The binder covers a patch of an archaeal FAD synthase where nonpolar strand residues form a floor, bordered by loops and by helices bearing aromatic and charged side chains. All structures and binding effects described here are predictions rather than measurements, and they may be mistaken.

The target sequence is: MQTVMVAGTFDVLHKGHEFFLKEAKKHGTRLVVIVARDESVERFKGRKPLYSEQARVDALRKLGIADEAMLGHKGDIFEVIGEVKPDIICLGYDQRVGEEELAKELKRRNIPARVVRLPSHEPHIYKSSKLRPSSVP

The starting design, a 76-residue minibinder, is: QLEEEEFSEEEKEKFAEILQELLKKDDYAKAAKLFEYFQERSDSLLEFIRKKMMESPESYERYKQLLFYYGFFNSQ

Every change is made in the binder. Each mutant is built from and compared with the reference, the best design so far, which is initially the starting design. Changes are carried forward only when a mutant becomes the reference.

What does Q76->I do at the binder's C-terminus?

Result: The change is predicted to be neutral. Q76 makes a backbone hydrogen bond to target H17. Isoleucine instead pairs its backbone with those of target T9 and F10 and rests against G8, F10, F20 and Q95. The two arrangements seem to be of similar value.

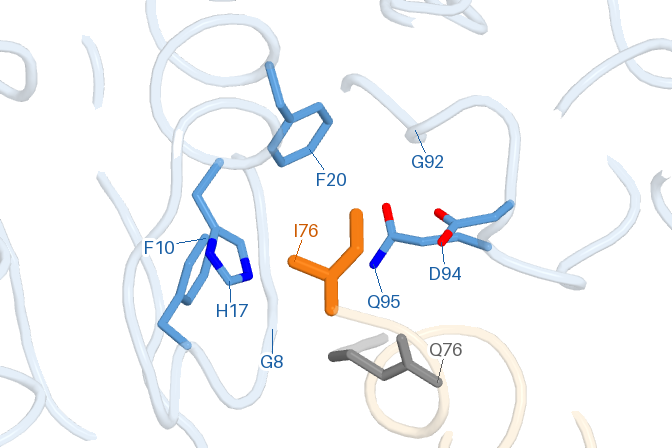
Q76->I near target F10, H17 and F20, with the old side chain in gray, the new one in orange and target residues in blue. These views use one predicted model apiece and draw its polar contacts as dashes; some don't hold up in repeat predictions, and the text doesn't count them.

How does E40->L/Q65->I/L67->F/S75->K fare?

Result: This mutant is computed to be unfavorable. I65 gains contact with target G75, but F67 only grazes target E101, against which leucine packs, and K75 sits near the like charge of target R96. Position 40 stays out of contact, while the hydrogen bonds to target S40 and H17 disappear. Lost contacts and repulsion may both contribute.

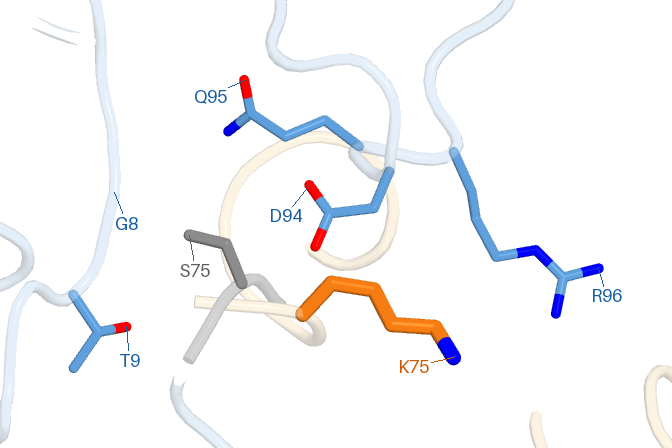
S75->K with target D94, Q95 and R96.

What happens with A32->V, in the second helix?

Result: The prediction is neutral. Alanine scarcely reaches target F44, whereas valine packs against it. The hydrogen bonds from binder Y69 to target S40 and from binder Q76 to target H17 are lost, perhaps offsetting that gain.

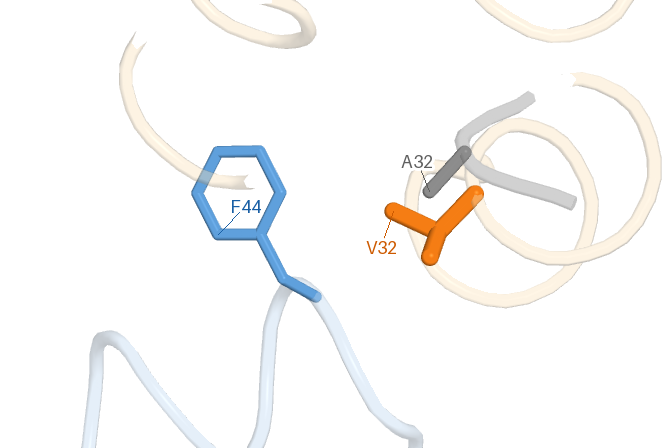
A32->V beside target F44.

Does E36->F/Y37->W/N74->D/S75->H make a difference?

Result: Together these changes are predicted to be neutral. F36 lies against target R96, D74 makes a backbone hydrogen bond to target K45, and H75 meets target D94, all from positions with little or no previous contact. W37 finds no partner. Touching charged side chains that water can also satisfy may be worth little.

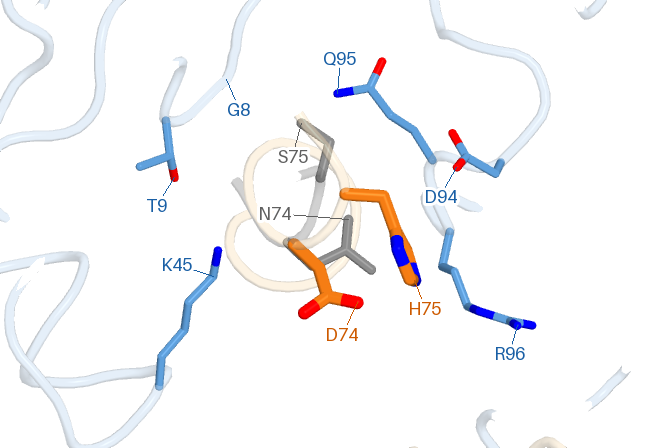
S75->H and N74->D with target K45, D94 and R96.

What follows from L66->A/L67->Q/Y69->P/Q76->V?

Result: The combination is predicted to be deleterious, and the mutant cannot be placed reliably on the target. In the reference, L67 contacts target E101, Y69 contacts target S40, F44 and G75, and Q76 bonds to target H17. Proline lacks the backbone hydrogen a helix needs and might disrupt the fourth helix, but its effect is not isolated.

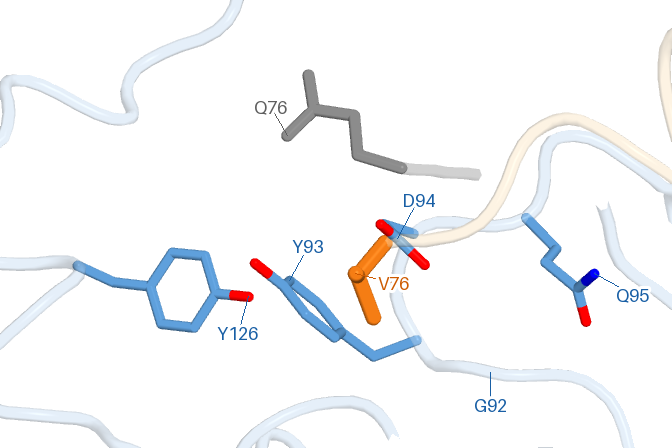
Q76->V, with the mutant laid onto the reference pose, near target Y93, D94 and Q95.

How does the fourth helix respond to Y69->S/F72->Y?

Result: The pair is computed to be neutral. Serine keeps the contact with target F44 but gives up S40 and G75. Y72 stays among target A7, I77, I89 and L91, trades V97 and L102 for M5 and V6, and hydrogen bonds to the M5 backbone. The binder shifts, bringing its N74 against target K45. The added hydroxyl is probably tolerated in this nonpolar pocket because it finds a partner.

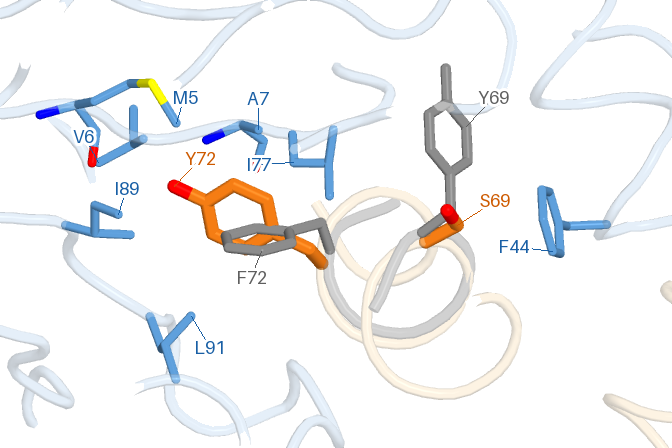
F72->Y and Y69->S with target M5, A7, F44 and I89.

What is the effect of E36->G, in the second helix?

Result: Glycine is predicted to be neutral here. Neither residue holds a lasting contact with the target. Binder Y69 loses its hydrogen bond to target S40, which suggests that this bond contributes little.

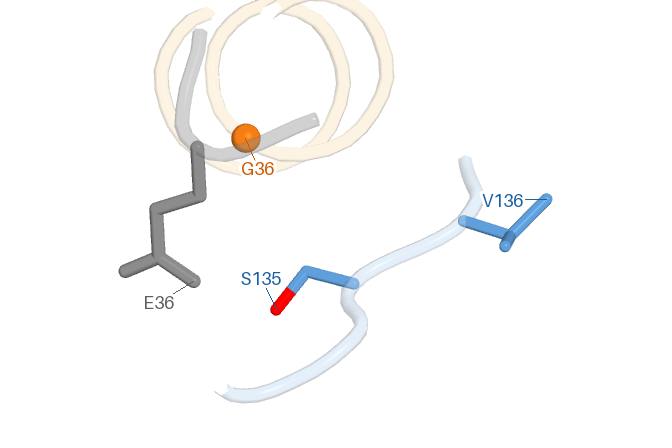
E36->G with target S135 and V136.

Where does I18->K/F73->Y lead?

Result: This mutant is predicted to be beneficial and becomes the reference. Y73 retains phenylalanine's packing with target A7, G8, A36 and I77 and its backbone hydrogen bond to T9, and also reaches I34. Binder Y69 loses its bond to target S40, and binder F72 its contact with target V97. Position 18 is away from the interface, so tyrosine is the likelier contributor, although neither change is tested alone.

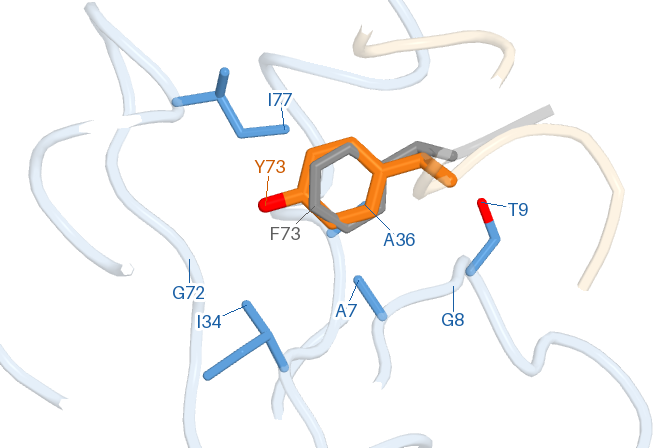
F73->Y among target A7, I34, A36 and I77.

What comes of Q65->D/L67->Q/F68->L/S75->Q?

Result: The set is computed to be strongly unfavorable. D65 loses glutamine's hydrogen bond to target D76, which an acid may repel, and Q67 only brushes target E101. L68 keeps phenylalanine's partners, and Q75 adds target F20. The binder shifts: its Y69 gains hydrogen bonds, but its F72 leaves target I89 and L102, and its Q76 loses a backbone bond to target F10. A poorer seat for F72 plausibly outweighs the gains.

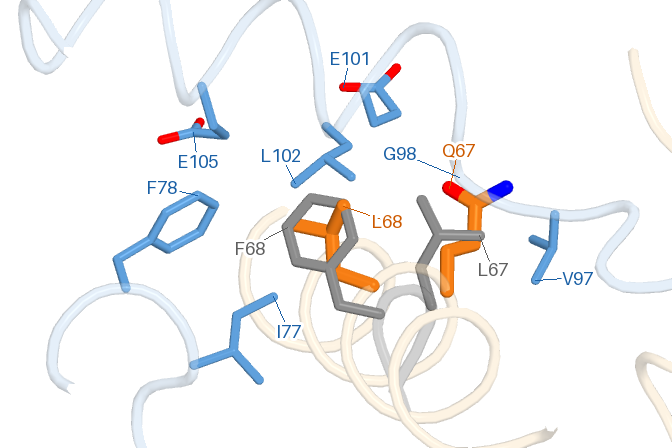
F68->L and L67->Q with target F78, E101, L102 and E105.

How does A32->I compare with the reference?

Result: Isoleucine is predicted to be deleterious. It packs against target F44, which alanine hardly touches, so the contacts do not explain the loss. Valine makes the same contact on the earlier reference and is neutral; the larger branched side chain may fit less comfortably.

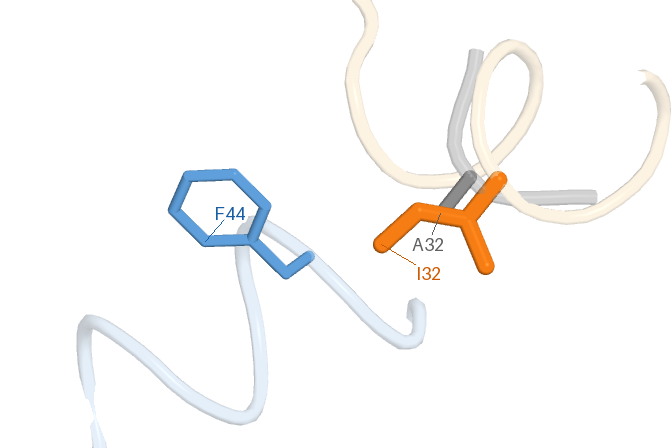
A32->I beside target F44.

What about E3->F/A29->G/L66->N/Y69->L?

Result: These changes are computed to be unfavorable. G29 loses alanine's backbone hydrogen bond with target R43. Positions 66 and 69 both leave target F44, with L69 moving to target G75 and I77, while position 3 remains out of contact. The pose shifts, adding a salt bridge to target R109 and a contact with V97 but separating binder L67 from target E101 and binder Y73 from target A7. Loosening around target R43 and F44 is a plausible cause.

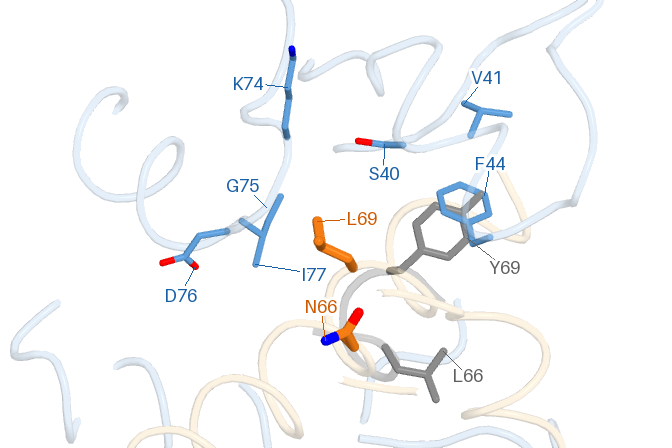
Y69->L and L66->N with target F44, G75 and I77.

How does L67->V/F68->Y/S75->K/Q76->N turn out?

Result: The mutant is predicted to be neutral. In a shifted pose, N76 keeps glutamine's partners and adds hydrogen bonds to target A7, T9 and Q95, and K75 reaches target D94. However, V67 loses target E101, and Y68 exchanges target E101 and L102 for I77 and V97. Gains in the tail may balance losses along the helix.

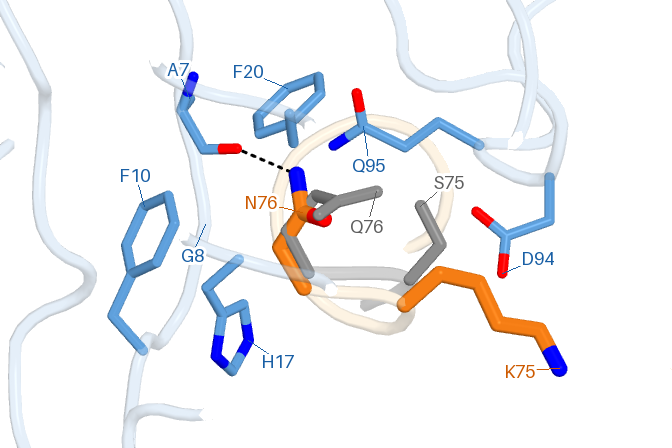
Q76->N and S75->K with target F10, H17, D94 and Q95.

What does G71->I do in the fourth helix?

Result: This single change is predicted to be strongly beneficial, and the mutant becomes the reference. Glycine makes only glancing contact, whereas isoleucine packs against target L91, G98 and L102 and makes a backbone hydrogen bond to Q95. It probably fills a nonpolar gap, and replacing glycine may also steady the helix. Elsewhere, binder R50 gains a salt bridge with target E100, though near the like charge of K104, and binder K64 meets target E101, while binder F72 loses target I89.

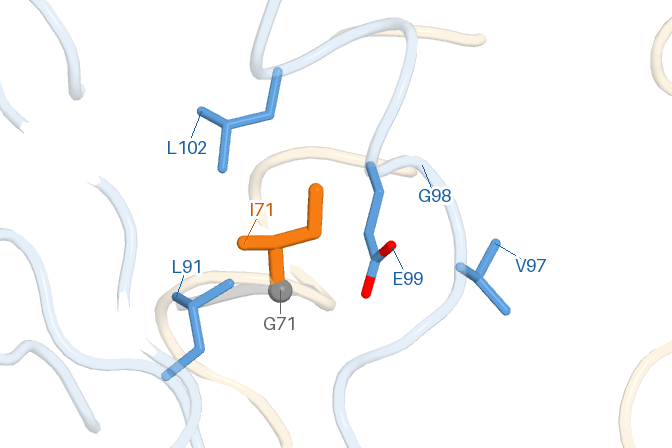
G71->I with target L91, G98 and L102.

What is the consequence of R50->K/Y69->V?

Result: The pair is predicted to be strongly deleterious. Arginine, in the third helix, forms salt bridges with target E100 and E101, but lysine keeps only the latter. Binder Y60 and K64 also lose their hold on target E101. V69, like tyrosine, touches target F44. Arginine's broad charged group may organize this network, although valine's poor fit to helices could also matter.

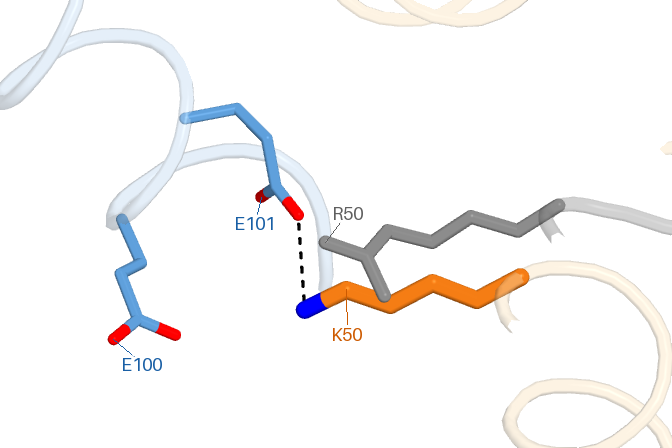
R50->K with target E100 and E101.

And Y69->F by itself?

Result: Removing the hydroxyl is computed to be neutral. Tyrosine contacts target F44, and phenylalanine adds V41 and K45, while binder Y73 picks up target I34. The hydroxyl appears dispensable, and the wider contact brings no clear gain.

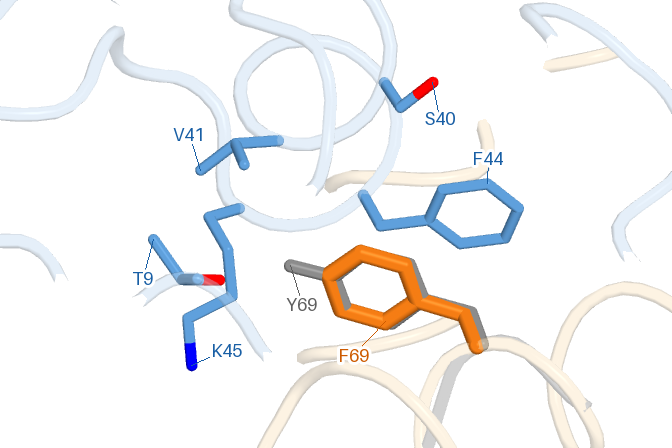
Y69->F with target V41, F44 and K45.

How does the design take F35->I/Q39->E/L46->F/L66->K?

Result: The outcome is computed to be strongly unfavorable, with no dependable placement on the target. In the reference, F35 and Q39 rest on target V97, L46 just reaches it, and L66 lies against target F44. The changes may disturb these contacts or the binder's own fold, but the new contacts are unknown.

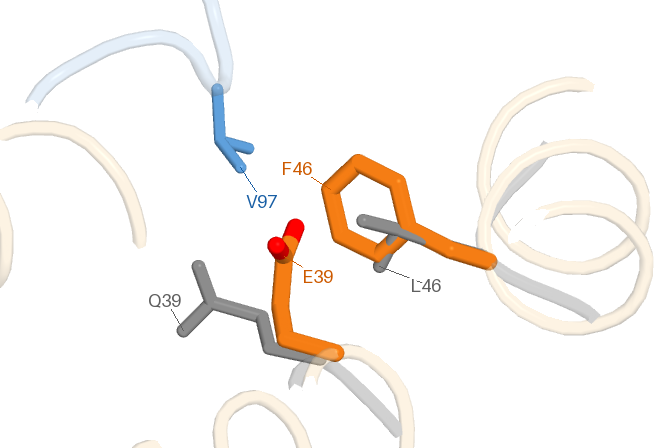
Q39->E and L46->F, with the mutant laid onto the reference pose, near target V97.

What does S75->K do alone?

Result: Lysine is predicted to be neutral. It exchanges serine's hydrogen bond to target Q95 for a salt bridge with D94, while still touching Q95. One polar interaction apparently substitutes for the other.

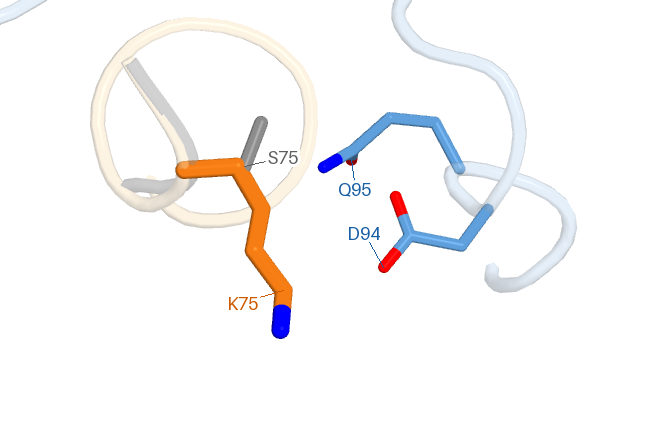
S75->K with target D94 and Q95.

What happens with E3->R/A32->N/Y69->F/S75->K?

Result: The combination is computed to be favorable and becomes the reference. N32 hydrogen bonds to the backbone of target F44, a residue alanine scarcely reaches, and F69 spreads from target F44 to V41 and K45. K75 only skims target D94 and Q95, R3 makes no lasting contact, and binder Y73 loses a bond to the backbone of target T9. Since Y69->F and S75->K are each neutral alone, N32 is an attractive explanation, but R3 or a joint effect cannot be excluded.

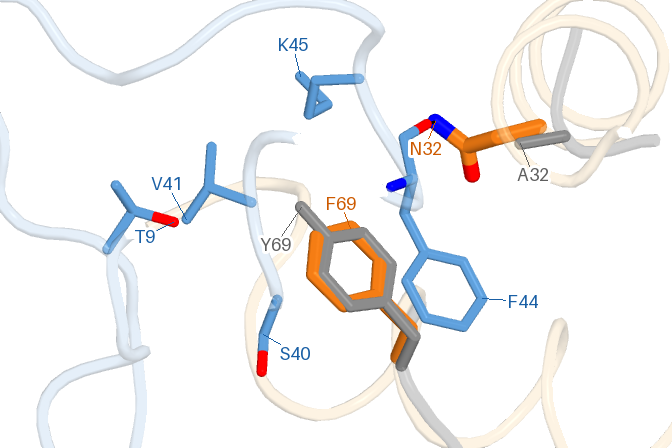
Y69->F and A32->N with target V41, F44 and K45.

This mutant is the best design overall. It carries E3->R/I18->K/A32->N/Y69->F/G71->I/F73->Y/S75->K, a set predicted to be strongly beneficial relative to the start, and its interface is modelled with confidence.

Its sequence is: QLREEEFSEEEKEKFAEKLQELLKKDDYAKANKLFEYFQERSDSLLEFIRKKMMESPESYERYKQLLFFYIFYNKQ

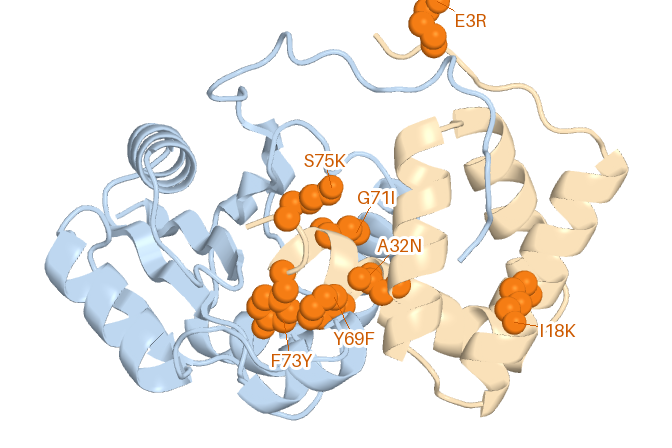
The whole final complex, with the target in pale blue, the binder in pale orange and side chains that differ from the start as orange spheres.

The predictions favor a binder whose fourth helix presents large nonpolar side chains. The clearest evidence is for isoleucine at 71, against target L91, G98 and L102. Around it, aromatic rings carry the interface: binder F68 on target F78 and L102, F72 among target A7, I77, I89 and L91, and Y73 against target G8 and A36.

Beside target F44, the predictions favor leucine at binder position 66 and alanine at 29, and accept either phenylalanine or tyrosine at 69. At 32, the best design has an asparagine that bonds to the target backbone, whereas added nonpolar bulk is neutral or deleterious. Target E100 and E101 are met by a network of binder R50, Y60 and K64. The binder's tail, positions 74 to 76, accepts varied side chains, but extra contacts there bring no clear predicted benefit.

Isoleucine at 32 is best avoided. On the less direct evidence of combined changes, the predictions also disfavor proline in the fourth helix, small or polar residues at 66, glutamine at 67, replacing R50, and disturbing the binder residues that cover target V97.